# Side-chain changes in a minibinder against dihydroneopterin aldolase

The binder covered a largely helical surface of dihydroneopterin aldolase from Alphaproteobacteria, where leucines and aromatic rings lay among acidic side chains. All structures and effects on binding described here were computed, not measured.

Target sequence: MNNYALITDIVEQKLLEARSFVRKLFFRNLEVQVNIGINDDEIGQSQKVLINITIYMATEEAPSRDSIAEVFDYDLVRDSIHYLIRGRHINLQETLVEEIADLCLEFNEIAAVRVSSEKTDVYEDCEGVGCEVVRFSENNLKLES

Starting binder: DEDNDRKIRVLILVLRFNVKKGNEEGAEEAIMELKELAKSPEQKERVKKIVEEYKKELEERNQ

Predicted starting complex, target first:
Amino acid sequence: MNNYALITDIVEQKLLEARSFVRKLFFRNLEVQVNIGINDDEIGQSQKVLINITIYMATEEAPSRDSIAEVFDYDLVRDSIHYLIRGRHINLQETLVEEIADLCLEFNEIAAVRVSSEKTDVYEDCEGVGCEVVRFSENNLKLES
Amino acid sequence: DEDNDRKIRVLILVLRFNVKKGNEEGAEEAIMELKELAKSPEQKERVKKIVEEYKKELEERNQ
């Protein structure tokens, strides 16, 4: 049997408990320059951070036409992230991912989001250090009133 | 145009986010950019309503 069928997305599984359809959009290694960190040599200097986002759509239906008006414009998310980080210093990667998640969930079109950030230049002996959050929209999943 | 409508939608979202976080400086910057971007009567009315809502919320927080 195909063992890859046992590796499933827990968010996807939870959404499928109430639906017959799940659509995901994603950003892989969205590279941003962000003023982040608490060390003295990090203050006033931007760093490359890799952002990964999986967006789980609120809609339960496929588009009925091949039209840009019927699909979510993921440029909105990308642009919102750039506005979020512009002109400020953020102390923790945890703060960054939580704010990106909060901002994503302001879109009514999004039911859940998985967000991670990764610094790639912290240690010589690892590819990166970061954190990840998974958040659900209360309104779109009807999990709470 | 469509590019302006997209930027306005992004900035409204950023404004609401900054208001939720209590970041008045970020909120005021978003308001300034919104006023510069709004060209059509529809866009200007939308921005006016959003700014009024923010000012009302700020007055409720008056210190």

The 63-residue binder laid its first helix along the target, with one salt bridge from the second helix. Below, residues numbered up to 63 are the binder's, and higher numbers are the target's. Each step was made on, and compared with, the parent sequence, meaning the best design so far.

## Step 1: L13W, F17L

Leu13 had packed against the target's Leu103, Glu106 and Phe107, and Phe17 against Leu84, Glu99, Asp102 and Leu103. Modelled with the target, the variant seemed a weaker binder. It had no reliable placement, so its contacts were unknown. Tryptophan may have been too bulky, or leucine too small to replace the ring.

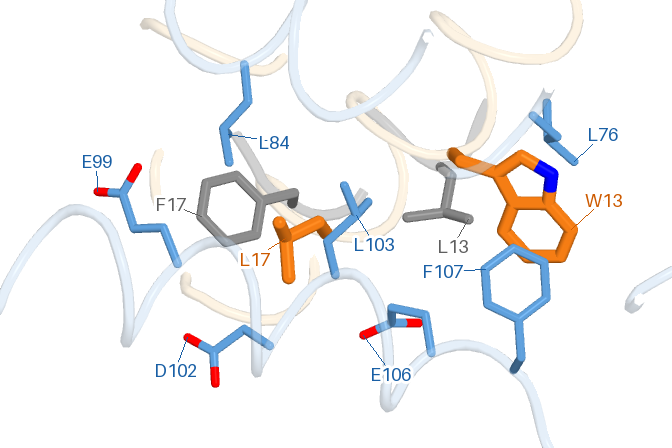
L13W and F17L near Leu84, Leu103 and Phe107, with old side chains gray, new ones orange and target residues blue. Only one of the repeated predictions is pictured each time, with dashes for its possible hydrogen bonds; only those that persist from model to model count as bonds in the text.

## Step 2: R6Y, F17D, K20Q, K21D

Arg6, Lys20 and Lys21 had formed salt bridges with Asp79, Glu106 and Asp102, respectively, while Phe17 lay against the leucines. The substitutions reduced predicted binding, and the docking became uncertain. Removing positive charges and adding aspartates opposite an acidic surface plausibly turned attraction into repulsion.

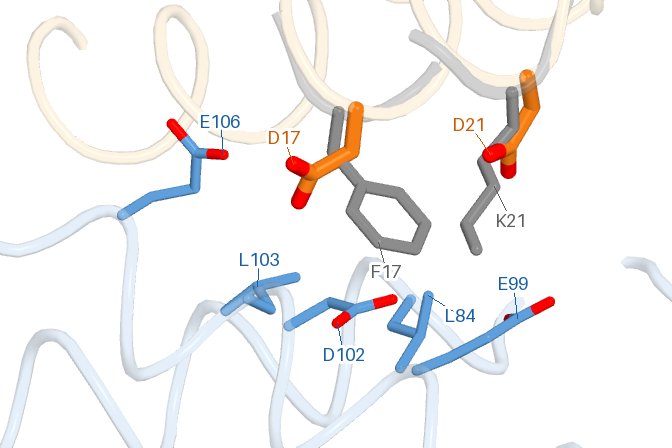
F17D and K21D, laid onto the parent's pose, near Glu99, Asp102 and Leu103.

## Step 3: R9L, F17Y, K20Y, E33W

Arg9 had rested on Leu76 and Phe17 on Leu84 and Leu103, while Lys20 paired with Glu106 and Glu33 with Arg86. The model rendered this variant less sticky toward the target, with no dependable arrangement. Lost charge pairs or added bulk could have been responsible.

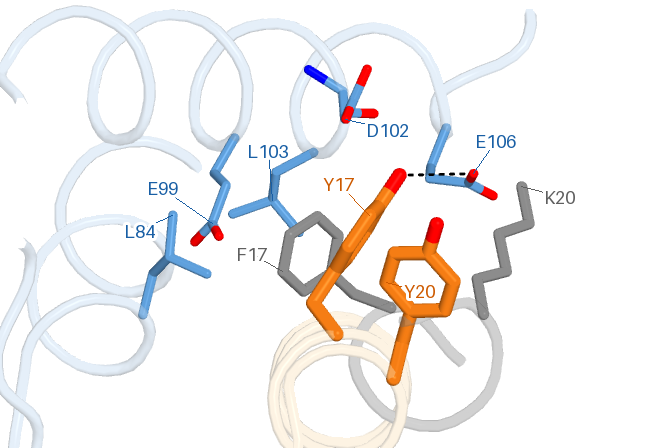
F17Y and K20Y near Leu84, Asp102, Leu103 and Glu106.

## Step 4: F17N, E33G

These substitutions removed the ring beside Leu84 and Leu103 and the salt bridge to Arg86. Computationally, the variant bound less favorably than the parent sequence and found no settled position. Asparagine was probably a poor partner for leucines, and glycine may also have loosened the second helix.

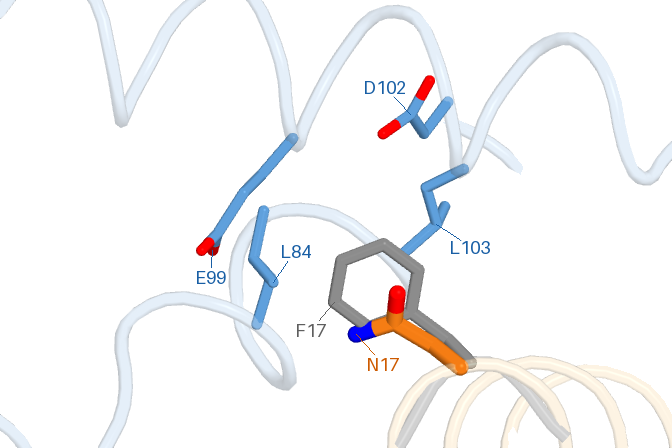
F17N, laid onto the parent's pose, near Leu84 and Leu103.

## Step 5: R6I, V10A, L11Q, F17L

Arg6 had paired with Asp79, Val10 had touched Leu76, Asp79, Ser80 and Tyr83, Leu11 had met Tyr83, and Phe17 had covered Leu84 and Leu103. The predicted association was about as strong as before, and the parent sequence stayed.

Ile6 packed on Asp75, Ala10 lost only Leu76, and Gln11 kept Tyr83, which Lys7 now also reached. Leu17 touched Asp102, Leu103 and Glu106. The new packing may have offset the losses.

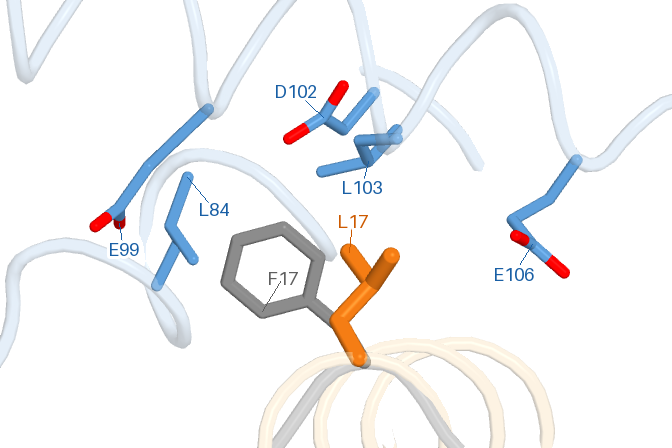
F17L near Leu84, Asp102, Leu103 and Glu106.

## Step 6: F17L

Here the only change was to Phe17, which had spanned Leu84, Glu99, Asp102 and Leu103. For predicted binding, F17L was neutral, and it was not kept.

Leu17 retained Asp102 and Leu103. Elsewhere, Arg9 paired with Asp73, and Glu33 packed against and hydrogen-bonded to Tyr83. A smaller hydrophobic residue apparently sufficed here, which pointed to L13W as the likelier problem in step 1.

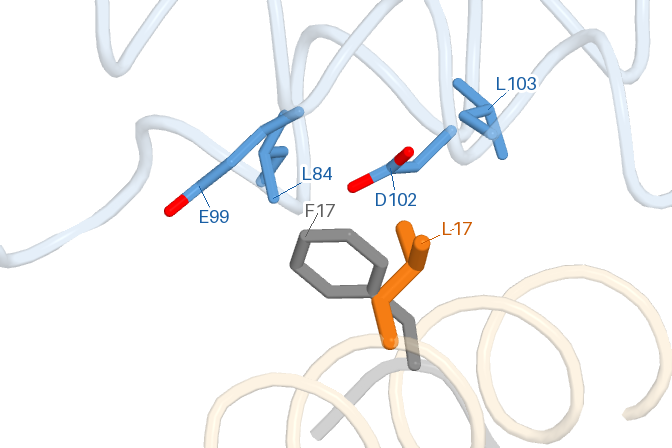
F17L near Leu84, Glu99, Asp102 and Leu103.

## Step 7: K21R

Lys21 had formed a salt bridge with Asp102. In the modelled complex, the variant seemed no different as a binder, and the parent sequence stood. Arg21 made the same bridge, while Leu13 slipped off Leu103. Either positive side chain appeared to suit this acidic spot.

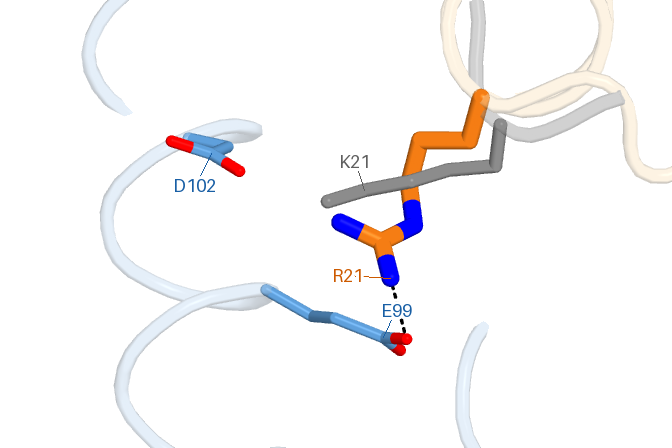
K21R near Glu99 and Asp102.

## Step 8: V10Q, F17I, K20P, K21P

Val10 had sat against Leu76, Asp79, Ser80 and Tyr83, Phe17 against Leu84 and Leu103, and the lysines against Glu106 and Asp102. Together, the substitutions lowered expected binding and left the placement unresolved. Proline lacks a backbone amide hydrogen, so adjacent prolines may have disrupted the helix while also removing its salt bridges there.

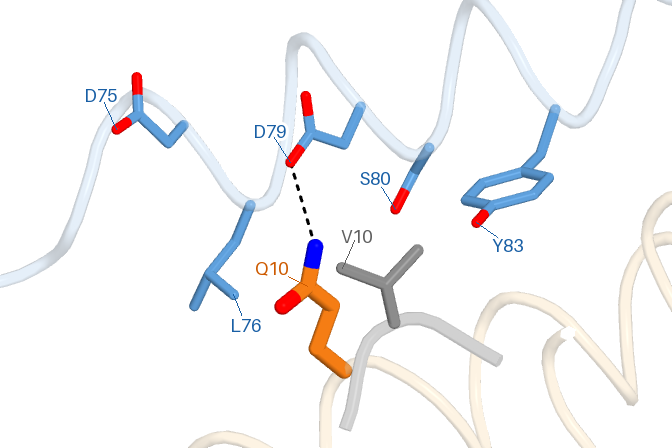
V10Q near Leu76, Asp79, Ser80 and Tyr83.

## Step 9: L13P

Leu13 had packed against Leu103, Glu106 and Phe107. In the prediction, L13P made the binder stickier toward the target, and the variant became the parent sequence.

Pro13 kept Glu106 and Phe107 but not Leu103. Val14 now reached Ser80, Arg16 packed on Glu106, and Glu29 paired with Arg86. Although proline usually strains a helix, its compact side chain may have let this one settle more favorably, consistent with the poor result for the tryptophan variant.

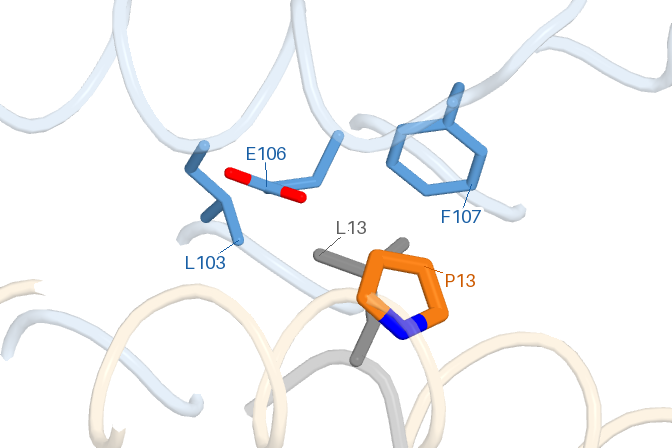
L13P near Leu103, Glu106 and Phe107.

## Step 10: R16K, K21T

Arg16 had leaned on Glu106, and Lys21 had paired with Asp102. Computationally, the variant bound far less favorably than the parent sequence, with no credible docking. Threonine could not supply the salt bridge and is a poor helix former, but the loss of arginine's packing may also have mattered.

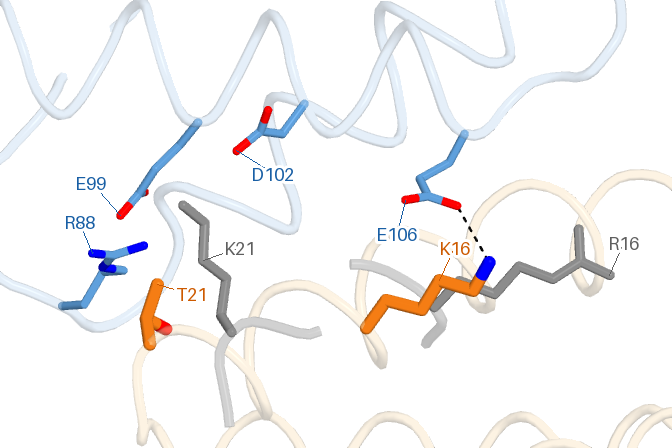
R16K and K21T near Glu99, Asp102 and Glu106.

## Step 11: E2R, P13A, K21R, E33D

Glu2 had made no lasting contact, Pro13 had touched Glu106 and Phe107, and Lys21 and Glu33 had bridged to Asp102 and Arg86, respectively. The computed association was stronger than in the parent sequence, and all four substitutions were carried forward.

Arg2 grazed Ile68, Ala13 packed on Phe107, and Arg21 paired with Glu99. Asp33 kept Arg86 and added a hydrogen bond to Tyr83, while Val10 lost Tyr83 and Val14 lost Ser80. Alanine plausibly kept position 13 small while favoring the helix, though its contribution was not isolated.

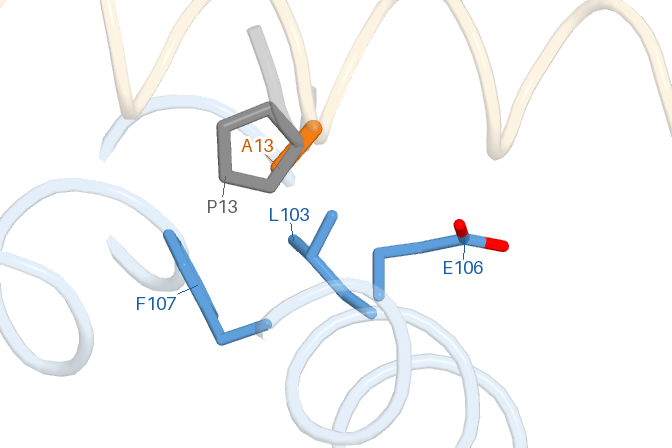
P13A near Leu103, Glu106 and Phe107.

## Step 12: L11V, V14Y

Leu11 and Val14 had both rested on Tyr83. For predicted binding, the pair was beneficial, and both entered the parent sequence.

Val11 stayed on Tyr83, Tyr14 covered Tyr83 and Leu84, and Val10 regained Tyr83. The larger ring may have buried more of this hydrophobic patch, with the shorter residue at 11 leaving it room. Neither substitution was tested alone.

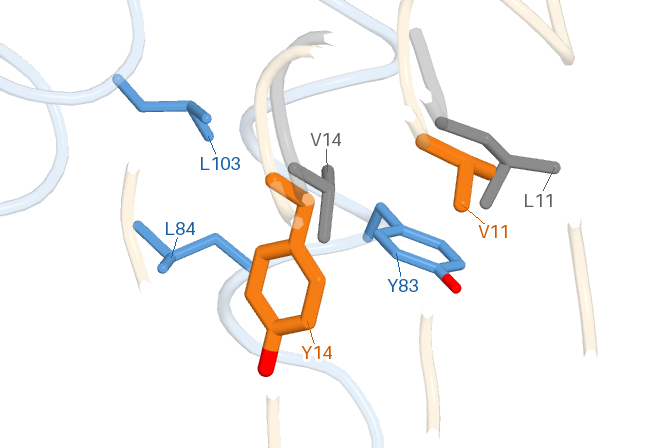
V14Y and L11V near Tyr83, Leu84 and Leu103.

## Step 13: A30D

Ala30, in the second helix, had only brushed Tyr83. The modelled variant seemed a weaker binder and was dropped. Asp30 still just grazed Tyr83, and Tyr14 gained Leu103, so the contacts did not explain the loss. Placing an unpaired charge beside an aromatic ring was one possible cost.

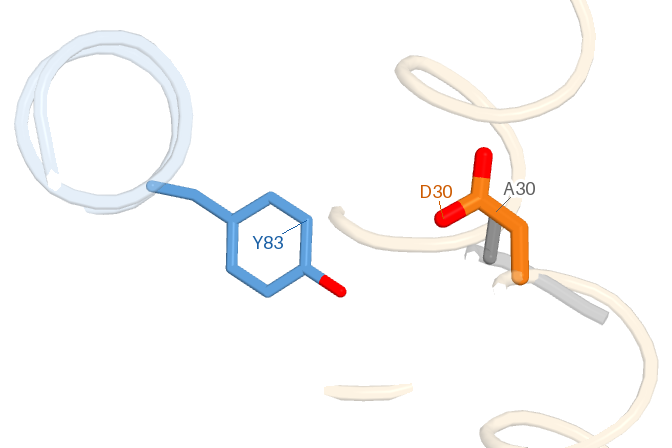
A30D near Tyr83.

## Step 14: K7M, E25P, E29G, K49E

None of the four replaced residues had a persistent target contact in the parent sequence. The substitutions boosted predicted binding, and all were retained.

Met7 packed against Asp79, whereas Pro25, Gly29 and Glu49 made no lasting contact. Methionine's flexible, nonpolar chain may have extended the packed surface, but effects of the others on the binder's own fold could not be excluded.

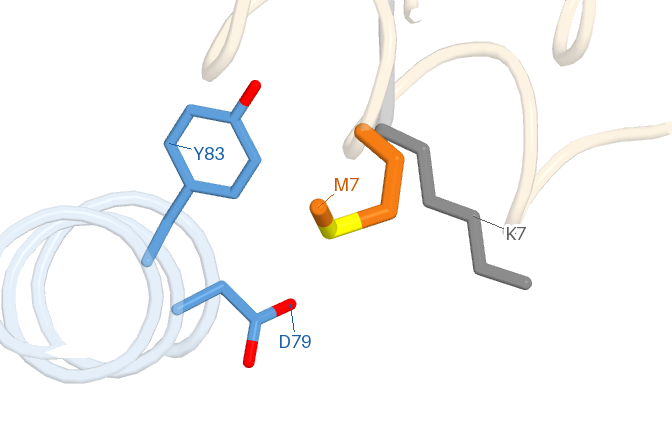
K7M near Asp79 and Tyr83.

## Step 15: E36K, E57I

Glu36 and Glu57, in the second and third helices, had not engaged the target. The variant was modelled as no more or less sticky, and the parent sequence remained. Neither new residue made a steady contact, which probably explained the indifference.

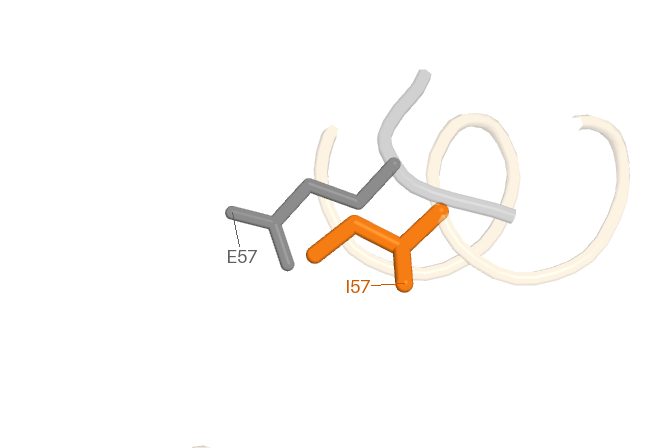
E57I, with no target residue close enough to be drawn.

## Step 16: R9Y, V10K, F17L, R21Q

Arg9 had packed on Leu76 and paired with Glu109, and Val10 had touched Asp79, Ser80 and Tyr83. Phe17 had covered Leu84 and Leu103, and Arg21 had by then paired with Asp102. Computationally, the variant bound far less favorably than the parent sequence, and no trustworthy complex emerged.

F17L had been tolerated in an earlier background, so suspicion fell more on the lost salt bridges and on a long, charged lysine in valine's close-packed place.

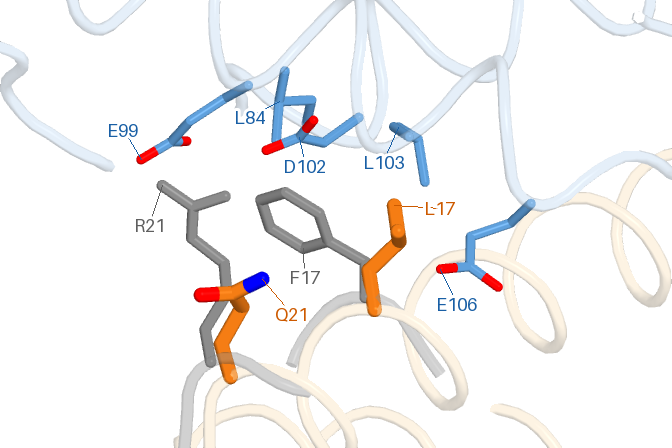
F17L and R21Q, laid onto the parent's pose, near Glu99, Asp102 and Leu103.

## Step 17: M7K, R9E, Y14I, G26A

Met7 had packed on Asp79, Arg9 had engaged Leu76 and Glu109, and Tyr14 had covered Tyr83 and Leu84. Gly26 had no regular partner. The predicted association was weaker than in the parent sequence, which was kept.

Lys7 and Ala26 made no lasting contact, and Glu9 merely skimmed Leu76 and Phe107. Ile14 reached Tyr83, Leu84 and Leu103, Val10 traded Tyr83 for Leu76, and Asp33 gained a bridge to Arg86. Reversing the charge that had paired with Glu109 was a plausible cause, as was losing methionine's packing.

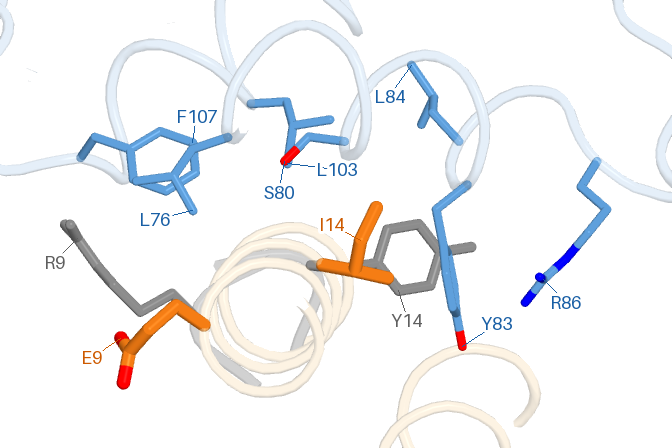
Y14I and R9E near Leu76, Tyr83, Leu84 and Phe107.

## Step 18: D5N

Asp5, early in the first helix, had no consistent contact with the target. For predicted binding, D5N was neutral, and it was not adopted. Asn5 also stayed out of the interface, so the charge there seemed to matter little.

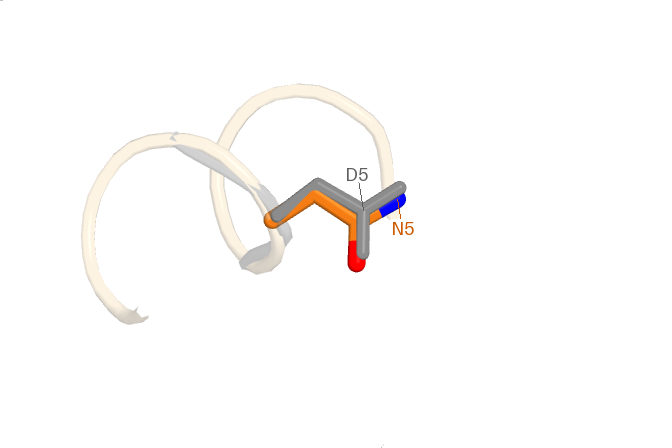
D5N, with no target residue near enough to be drawn.

## Step 19: E36K, E42K

Glu36 and Glu42 had both lain outside the interface. The modelled variant seemed no different as a binder, and the parent sequence stayed. Neither lysine found a partner, suggesting that extra positive charge did little unless it faced the target's acids.

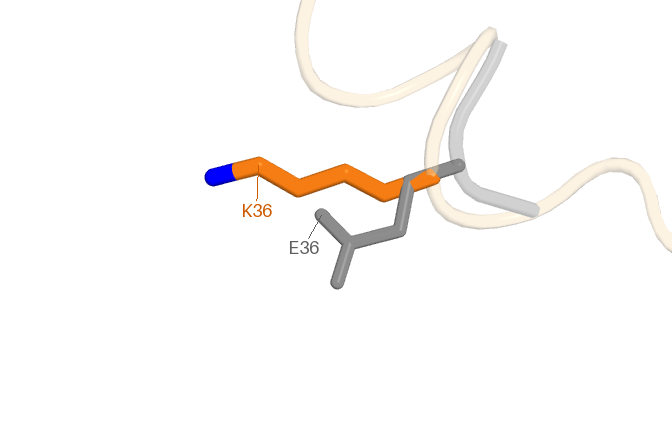
E36K, with no target residue close enough to be drawn.

## The resulting design

The best design came from step 14 and carried E2R, K7M, L11V, L13A, V14Y, K21R, E25P, E29G, E33D and K49E. It was predicted to bind far better than the starting binder, with a confidently modelled interface.

Final binder: DRDNDRMIRVVIAYLRFNVKRGNEPGAEGAIMDLKELAKSPEQKERVKEIVEEYKKELEERNQ

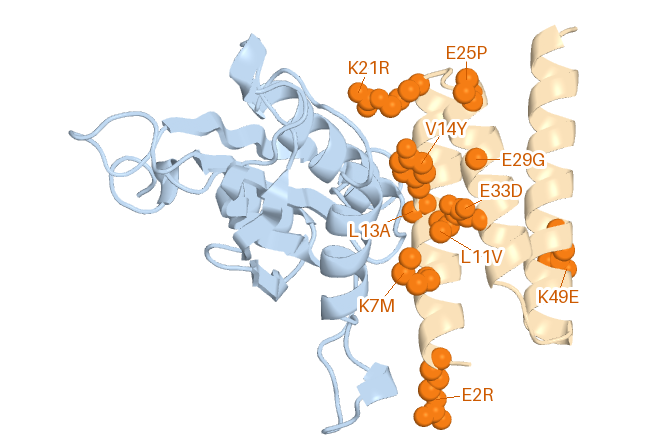
The whole final complex, with the target pale blue, the binder pale orange and side chains that differ from the start as orange spheres.

## What the predictions favored for this target

The predictions favored a first helix with a hydrophobic center and positive flanks. Val10, Val11 and Tyr14 gathered around the target's Tyr83, and Met7 packed on Asp79. Position 17 suited a hydrophobic side chain against Leu103, with phenylalanine also reaching Leu84 and leucine tolerated. Position 13, facing Phe107, fared best when small. From the second helix, Asp33 hydrogen-bonded to Tyr83.

On the flanks, long positive side chains met the target's acids: Arg6 with Asp73 and Asp79, Arg9 with Glu109, Lys20 with Glu106, and Arg21 with Asp102. The Arg6 bridge was dispensable in one combination, whereas every variant lacking a positive residue at 9 or 21 was predicted to bind worse.

The predictions argued against bulk at 13, small polar residues at 17, long polar residues at 10 and paired prolines at 20 and 21, although these were tested only alongside other substitutions. Aspartate at 30 was disfavored on its own, and charge changes outside the interface generally did little.